# Nanobody edits against a fumarylacetoacetate hydrolase family protein

A helical aspartate, hydrogen-bonded by the nanobody's CDR2, is the most distinctive residue of this site on a fumarylacetoacetate hydrolase family protein from Francisellaceae. All structures and outcomes here are computed, with predicted interface quality standing in for experiment.

Target sequence: MQIDLTKSKVICVGRNYVEHIHELNNEVPDNPVIFIKPNSSITKTLKLSSKRETHYECEIVFIFDNNSNIKAVGLGLDLTDRNLQSKLKAKGLPWELAKAFDNSAVISEFVAIDSKDIAFLNFKAYKNDILIQQGSYDLMIYKPQQIIDFLQQNEISICENDLLMTGTPKGVGVVNTGDKFKIELFCRDKKILATTF

Starting nanobody: EVQLLESGGGLVQPGGSLRLSCAASGRTSGINLMAWFRQAPGKERELVSEIHSSGSTRYADSVKGRFTISRDNSKNTLYLQMNSLKPEDTAVYYCNAIQVRDFKVRIYWGQGTLVTVSS

In silico complex, binder last:
């Protein structure tokens, strides 16, 4: 499915997998951790800069219709300068320099999905043929509809073809030049999308 | 607030069985996940099994095929059926719950129940 992303923003959810709760020694945020990657961050191919050490975060990605409903699902990499992110967190500063740089939202093509099927989504991610991450709807702390409701309650509009990156499970790591990512999306144990970055 | 109370621990011979219970009380709406963890002497606490609100389950490799997690929603009670117990299963078993309510995440732990597997 080809979709026009020329006006899309990328809504991202941090720390949205249950494994992160135990890693944080029960220190969890009071609310969903929301951040925005700008349209200029969107790319369909993995592009690295020698100016930073970039980490991958494999995520299920939703795309919205003009009524703030999910119309399709894909996969993405939420690329992060984690060294800089740690420094910004320690000082209580905004994360944009670590999260919102050019090409930091690597987005696959999309496949249509019915709302009844969203709860059965899961993915497997490989780097150079080695399994690095597995995620699923069940493992998300905040489910997609809860994030949608939260954004509306806080008057953050979800526009047509906006994207939601739903968070990443454990297994994040460094992206090296030449790394190849393969991510497979399943619904009810059937592969519905595969992408290579 | 949620309170978790474990029971069912005890001394059992290798090859035996035990059933652990965890009663949840208080404001239990919004519990998305319940789990059993264990901590053996001198080791770090580890996940044993978890059950999601959808009914799906996960197990540590060391207990697959021997342990069964289940939940009775009418009694707000989590269970762990432990069969074919081994000395390496000896640990304090903790009940855990993750609640999402009013967009806030809350984590609850029980006090633990001791399981000893010894001849």
């Amino acid at each position: 499915m080809q979709i026009d992303l020329t006006k899309s923003k990328v809504i991202c959810v941090g720390r949205n997998y249950v494994e992160h709760i135990h890693e944080l020694n029960n220190e969890v945020p009071d609310n969903p951790v929301i951040f925005i990657k700008p349209n200029s961050s969107i790319t369909k191919t993995l592009k690295l800069s020698s100016k930073r050490e970039t980490h991958y975060e494999c995520e299920i990605v939703f795309i919205f219709d003009n009524n703030s409903n999910i119309k399709a699902v894909g996969l993405g990499l939420d690329l992060t300068d984690r060294n800089l992110q740690s420094k910004l967190k320690a000082k209580g500063l905004p994360w944009e320099l670590a999260k919102a740089f050019d090409n930091s939202a690597v987005i696959s093509e999309f496949v249509a999905i019915d709302s009844k099927d969203i709860a059965f989504l899961n993915f497997k991610a490989y780097k150079n043929d080695i399994l690095i991450q597995q995620g699923s709807y069940d493992l998300m702390i905040y489910k997609p509809q809860q994030i949608i409701d939260f954004l509306q309650q806080n008057e953050i509009s979800i526009c047509e073809n906006d994207l939601l990156m739903t968070g990443t499970p454990k297994g994040v790591g460094v992206v090296n030049t030449g790394d190849k990512f393969k991510i497979e999306l399943f619904c009810r144990d059937k592969k519905i999308l595969a992408t290579t970055f | 607030e949620v309170q978790l109370l474990e029971s069912g621990g005890g001394l059992v011979q290798p090859g035996g069985s035990l059933r652990l219970s965890c009663a949840a009380s208080g404001r239990t709406s919004g519990i998305n996940l319940m789990a059993w963890f264990r901590q053996a002497p001198g080791k770090e606490r580890e996940l044993v099994s978890e059950i999601h609100s959808s009914g799906s389950t996960r197990y540590a490799d060391s207990v697959k095929g021997r342990f069964t997690i289940s939940r009775d929603n009418s009694k707000n009670t989590l269970y762990l059926q432990m069969n074919s117990l081994k000395p390496e299963d000896t640990a304090v078993y903790y009940c855990n719950a993750i609640q999402v309510r009013d967009f806030k995440v809350r984590i609850y732990w029980g006090q633990g129940t001791l399981v000893t597997v010894s001849s």

The aspartate is target Asp138. Nanobody CDR3 lies across the target's Ile141 and Tyr142, reaching Phe150 in one direction and Ile21 and Val28 in another. Numbering is sequential along each chain, not an antibody scheme. Each mutant is compared with the parent, the best design up to that point.

## S56Y/F103I/I107L

Binder Ser56 in CDR2 hydrogen-bonds to target Asp138. In CDR3, Phe103 rests on target Asp149, Phe150 and Gln153, and Ile107 on Ile21 and Val28. The predicted effect is negative. No reliable pose emerges, so the cause is unresolved.

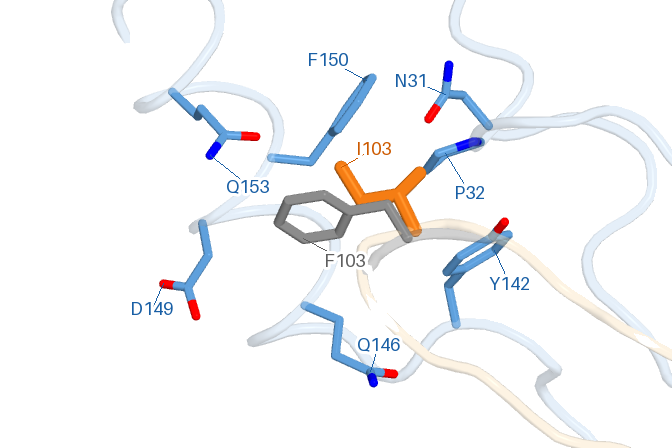
F103I, overlaid on the parent's pose near target Tyr142 and Phe150, with the old side chain gray, the new one orange and target residues blue. The close-ups each come from a single predicted structure, whose polar contacts are dashed; some don't hold up in repeat predictions, and the text doesn't count them.

## H52F

Binder His52 in CDR2 lies against target Asp138 and Leu139 and hydrogen-bonds to the Asp138 backbone. The edit is predicted to improve binding and is carried forward. Phenylalanine gives up the hydrogen bond but keeps both packing partners, suggesting that a nonpolar ring better suits the surface by Leu139.

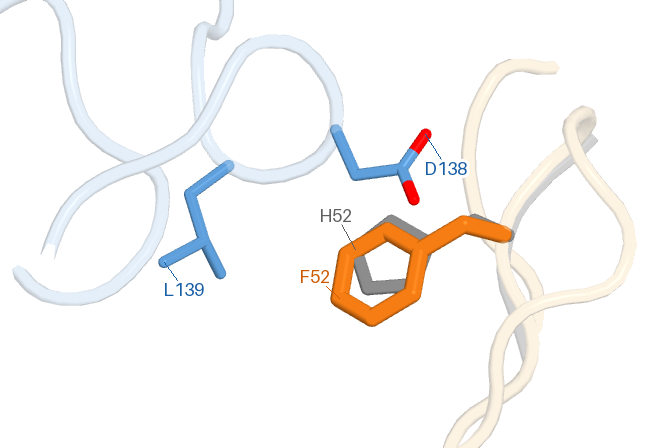
H52F beside target Asp138 and Leu139.

## I98M/V100P/V105I

In CDR3, Ile98 touches target Ile21, Val100 touches Ile141 and Tyr142, and Val105 touches Val28 and Tyr142. This mutant comes out behind in the prediction. The binder shifts: Met98 moves to target Leu24 and Ile141, Ile105 meets Pro29, Pro32 and Ile141, and Pro100 keeps its partners. The reshaped loop may fit less well despite remaining nonpolar.

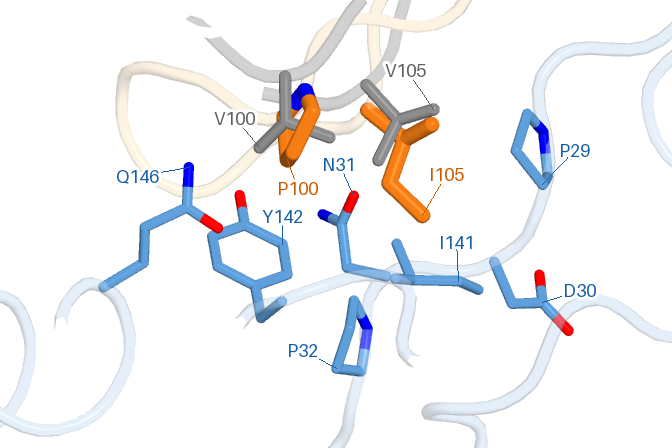
V105I and V100P near target Pro29, Pro32, Ile141 and Tyr142.

## G30D/F52S/V105P

Gly30 in CDR1 has no lasting contact, Phe52 covers target Asp138 and Leu139, and Val105 meets Val28 and Tyr142. The edits are predicted to destabilize the complex greatly. Ser52 hydrogen-bonds to Asp138, and Pro105 contacts Ile21, Val28 and Ile141. The altered pose brings binder Glu50 near target Glu19, so charge repulsion may add to the loss of the ring.

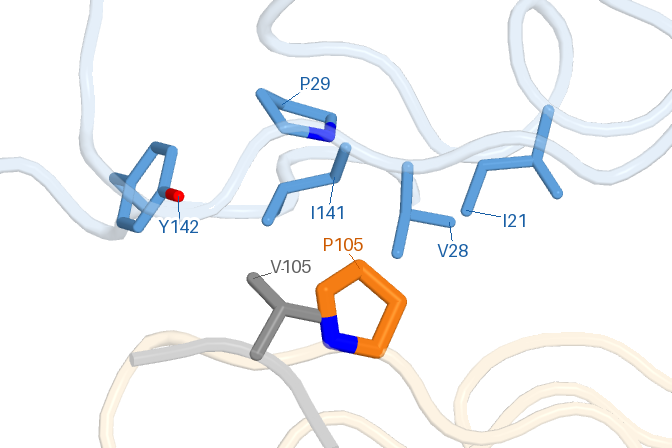
V105P near target Ile21, Val28 and Ile141.

## F103H

Binder Phe103 leans on target Asp149, Phe150 and Gln153, with its backbone bonded to Tyr142. The predicted effect is strongly negative. Histidine retains the backbone bond and Phe150 contact and hydrogen-bonds to Gln153, but leaves Asp149. A smaller, more polar ring probably fills this space poorly.

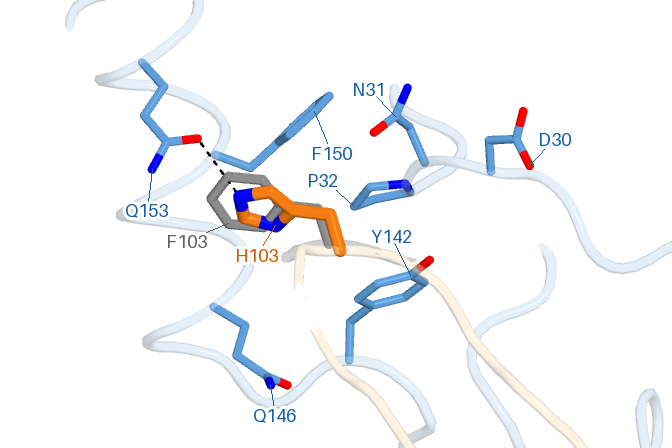
F103H near target Tyr142, Phe150 and Gln153.

## G30D/F52H/V105P

Binder Gly30 makes no consistent contact, while Phe52 sits on target Asp138 and Leu139 and Val105 on Val28 and Tyr142. The prediction puts this mutant far behind, with no dependable pose. Undoing H52F plausibly contributes, and proline may constrain CDR3 unfavorably.

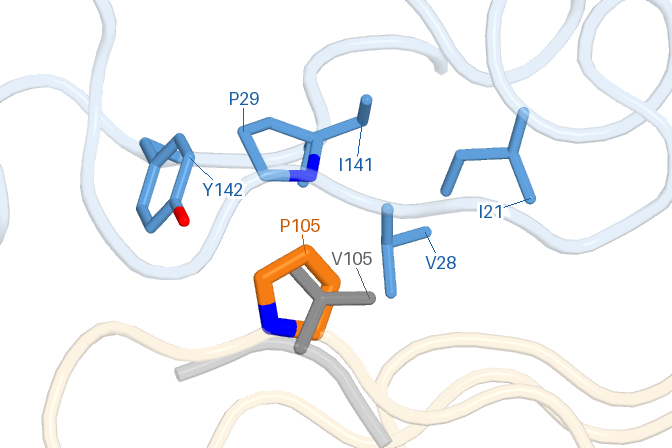
V105P with target Ile21, Val28, Pro29 and Tyr142.

## K104L/V105F/I107T

In CDR3, Lys104 grazes target Asp30, Asn31 and Tyr142, Val105 contacts Val28 and Tyr142, and Ile107 contacts Ile21 and Asn26. These edits are predicted to impair binding severely. The binder's placement becomes uncertain. Crowding by Phe105 is one possible cause, though no edit is isolated.

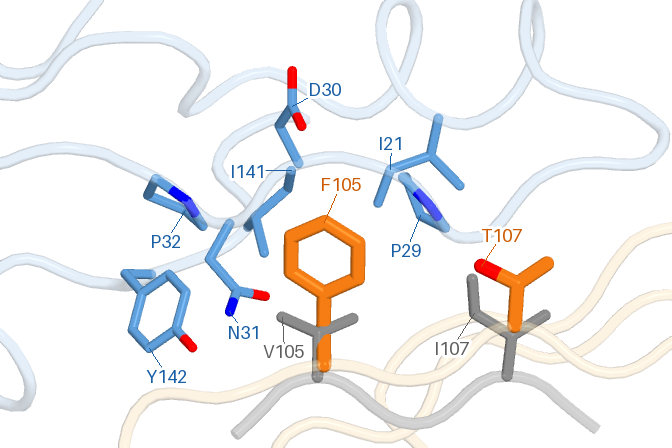
V105F and I107T near target Ile21, Pro29 and Tyr142.

## N32L/S56N/F103Y

Asn32 in CDR1 brushes target Ile141, Lys143 and Gln146, Ser56 bonds to Asp138, and Phe103 lies against Asp149, Phe150 and Gln153. The mutant comes out ahead in the prediction and becomes the parent.

Tyr103 extends its packing to target Pro32, Tyr142 and Gln146 and hydrogen-bonds to the backbone of Gln146 and Phe150. Asn56 keeps the Asp138 bond, and Leu32 makes only light contacts. Tyrosine's added hydroxyl is an appealing explanation, but the credit belongs to the set.

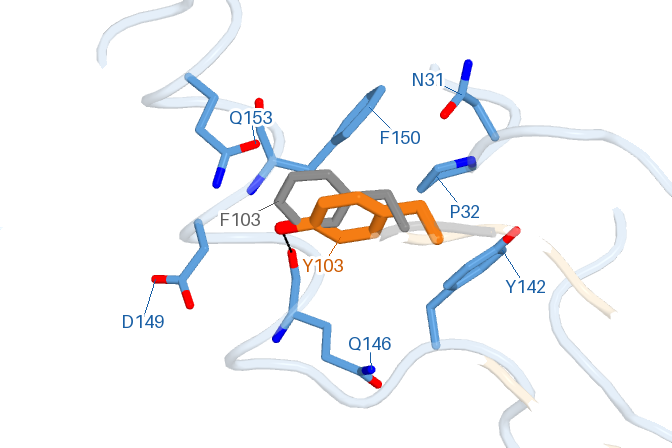
F103Y among target Pro32, Tyr142, Gln146 and Phe150.

## I98R

Binder Ile98 rests against target Ile21. The edit is predicted to destabilize the complex sharply, and no credible pose remains. A long, charged side chain probably suits this nonpolar contact poorly.

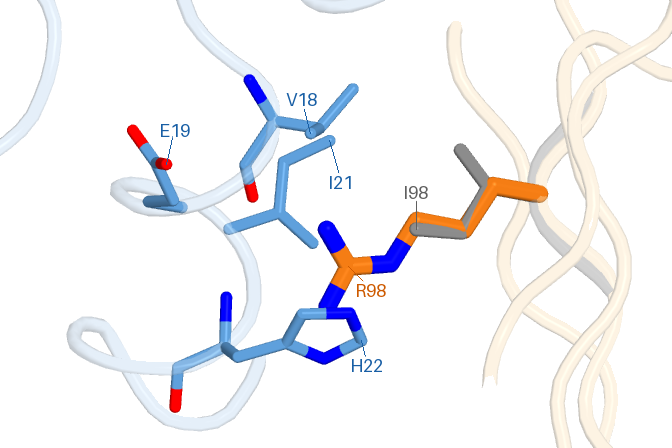
I98R, overlaid on the parent's pose, near target Val18, Glu19, Ile21 and His22.

## L33T/R58K/Y103R

Leu33 in CDR1 contacts target Val18. Arg58 in CDR2 forms a salt bridge with target Glu19 and lies along Leu139, while Tyr103 sits between Tyr142 and Phe150. The predicted effect is negative and large. In a shifted pose, Thr33 scarcely reaches Val18, Lys58 keeps the salt bridge but leaves Leu139, and Arg103 loses the backbone bonds to Gln146 and Phe150. Preserving the charge pair seems insufficient when packing thins.

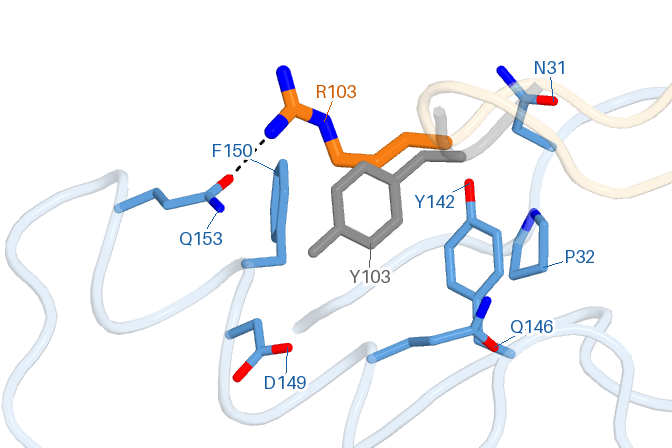
Y103R near target Tyr142, Phe150 and Gln153.

## L32I/R58Y/N96D

Binder Leu32 skims target Val18, Asp138, Met140, Ile141 and Lys143. Arg58 pairs with Glu19, and Asn96 in CDR3 just reaches His22. The mutant falls far behind in the prediction and has no settled pose. Removing a positive charge and adding a negative one may be unfavorable near target Glu19.

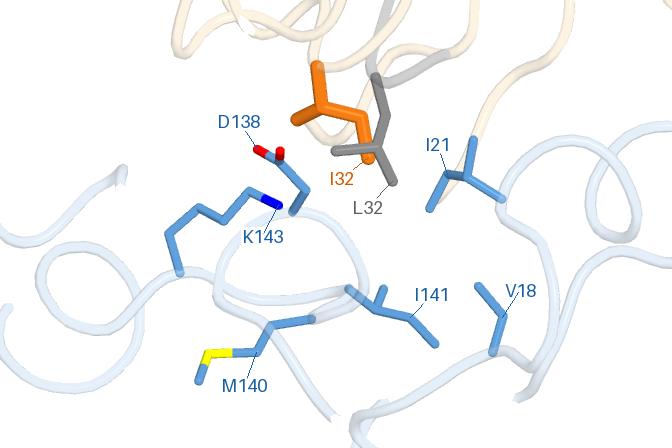
L32I near target Val18, Met140 and Ile141.

## R58H/I98V/Y103S

Binder Arg58 engages target Glu19 and Leu139, Ile98 meets Ile21, and Tyr103 spans Pro32 to Phe150. Binding is predicted to be heavily impaired. Val98 still touches Ile21, but His58 has no stable partner and Ser103 keeps only its backbone bond to Tyr142. The lost salt bridge and ring are the likely costs.

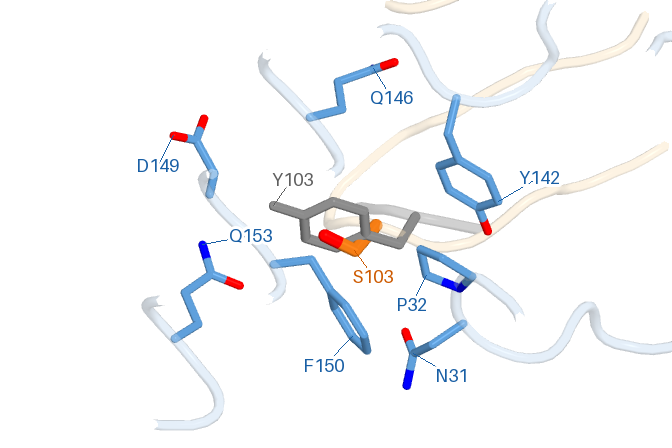
Y103S near target Tyr142, Gln146 and Phe150.

## S54A

Ser54 in CDR2 hydrogen-bonds to target Asp138. The predicted effect is strongly negative. Alanine lacks the hydroxyl and hardly contacts the aspartate, which suggests that this hydrogen bond is important.

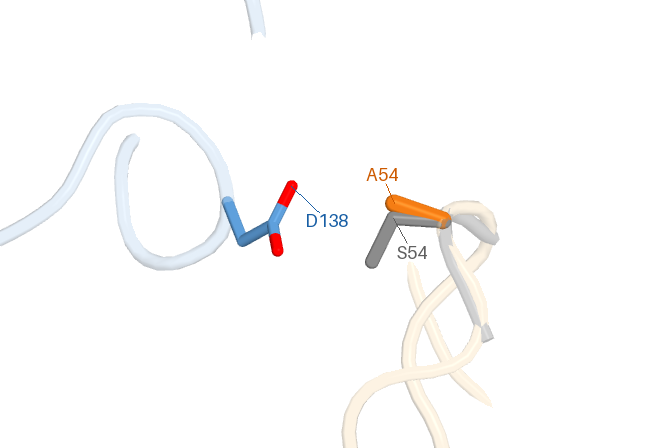
S54A beside target Asp138.

## L32A

Binder Leu32 lightly touches target Val18, Asp138, Met140, Ile141 and Lys143. The edit is predicted to destabilize the complex substantially. Ala32 makes no lasting contact, and binder Tyr103 loses its bond to the target Gln146 backbone. Leucine may fill space that steadies the interface, though its faint contacts do not explain so large an effect.

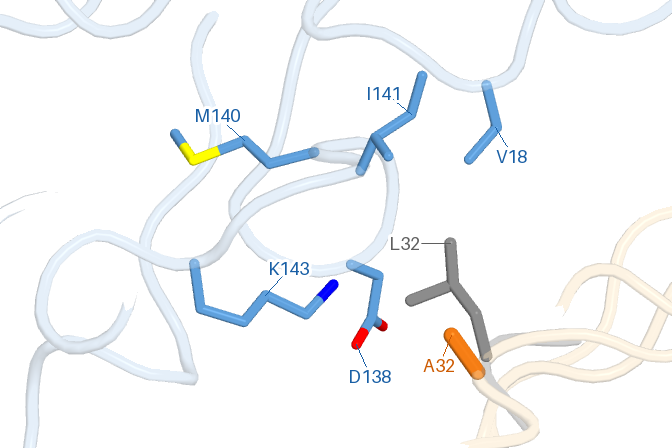
L32A near target Val18, Met140, Ile141 and Lys143.

## T28L/S29D/I107V

Thr28 and Ser29 in CDR1 have no regular target partners, and Ile107 contacts target Ile21. The predicted effect is positive, and all three edits are kept. Leu28 and Asp29 also lack steady contacts, and Val107 only brushes Ile21 and Val28.

Nearby, binder Lys104 now rests on target Asp30, while Val105 gains Ile21 and a backbone-to-backbone hydrogen bond with Pro29. The smaller residue at 107 may let CDR3 settle closer, although the CDR1 edits could act indirectly.

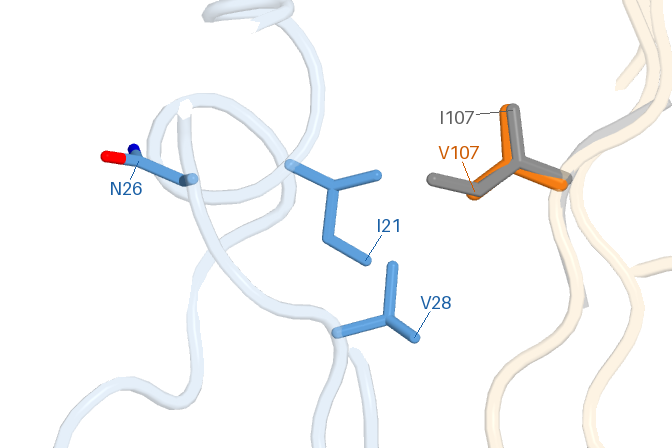
I107V near target Ile21, Asn26 and Val28.

## L33I/S54N/N56I

Binder Leu33 touches target Val18, while Ser54 and Asn56 hydrogen-bond to Asp138. This combination comes out far behind in the prediction, without a trustworthy pose. Disrupted bonding to Asp138 is a plausible reason, since the Ile56 side chain cannot donate a hydrogen bond.

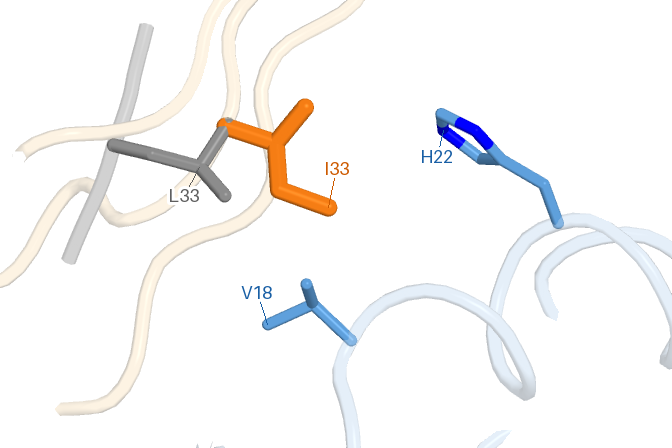
L33I near target Val18 and His22.

## R58L/V100A/V105W

Binder Arg58 pairs with target Glu19, Val100 contacts Tyr142, and Val105 nestles against Ile21, Val28 and Pro29. The edits are predicted to impair binding greatly. No convincing pose results. Leucine cannot form the salt bridge, and tryptophan may be too bulky for valine's place.

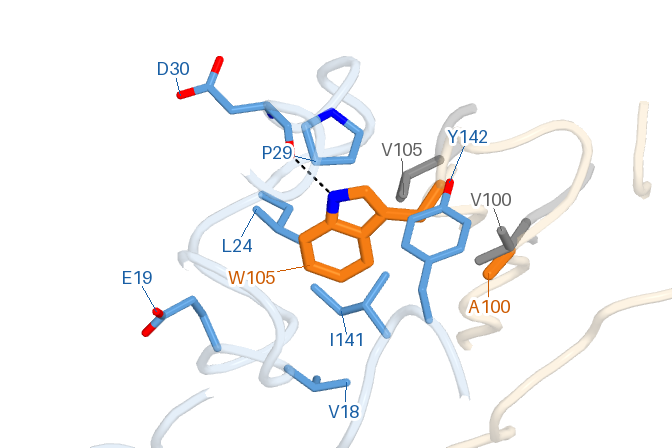
V105W and V100A near target Pro29, Ile141 and Tyr142.

## R58I/V100T/Y103L

Binder Arg58 engages target Glu19 and Leu139, Val100 touches Tyr142, and Tyr103 bonds to the backbone of Gln146 and Phe150. The predicted effect is markedly negative. Ile58 loses the salt bridge, Thr100 stays on Tyr142, and Leu103 contacts Tyr142 and Phe150 without tyrosine's hydroxyl bonds. The pose moves, and binder Val105 loses target Val28 and its bond to Pro29. Nonpolar bulk apparently cannot replace the polar anchors.

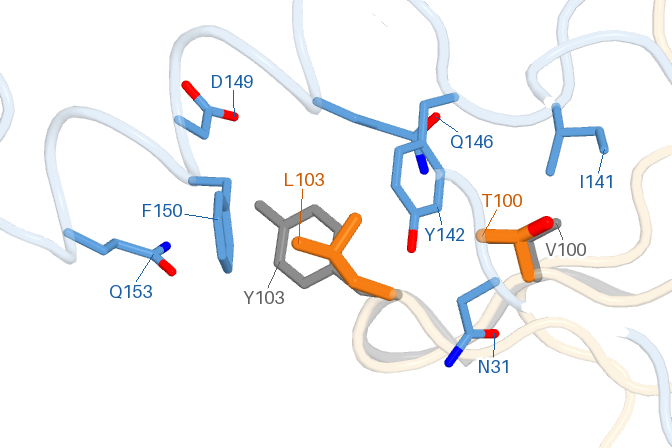
Y103L and V100T near target Tyr142, Gln146 and Phe150.

## The resulting design and the site's preferences

The best design carries T28L/S29D/N32L/H52F/S56N/F103Y/I107V. It comes out far ahead of the start in the prediction, with a confidently modelled interface.

Final nanobody: EVQLLESGGGLVQPGGSLRLSCAASGRLDGILLMAWFRQAPGKERELVSEIFSSGNTRYADSVKGRFTISRDNSKNTLYLQMNSLKPEDTAVYYCNAIQVRDYKVRVYWGQGTLVTVSS

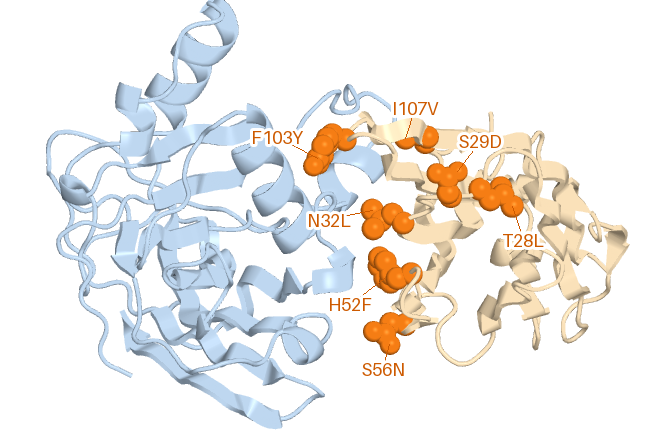
The final complex, with the target pale blue, the binder pale orange and side chains that differ from the start as orange spheres.

Around target Asp138 and Leu139, the predictions favor a nonpolar ring at binder position 52 and hydrogen-bond donors at 54 and 56, with single edits supporting Phe52 and Ser54. Arg58 supplies both a salt bridge to target Glu19 and packing on Leu139, though it was only ever replaced alongside other edits.

Between target Tyr142 and Phe150, they favor a large aromatic residue at binder 103, with tyrosine also bonding to the helix backbone. Aliphatic side chains at binder 33, 98, 100 and 105 cover target Val18, Ile21, Tyr142 and Val28, and leucine is preferred over alanine at 32.

The predictions disfavor arginine at binder 98, histidine at 103 and loss of the hydroxyl at 54. On the weaker evidence of combined edits, they also argue against removing Arg58, placing small or non-aromatic residues at 103, and putting proline or a bulky ring at 105.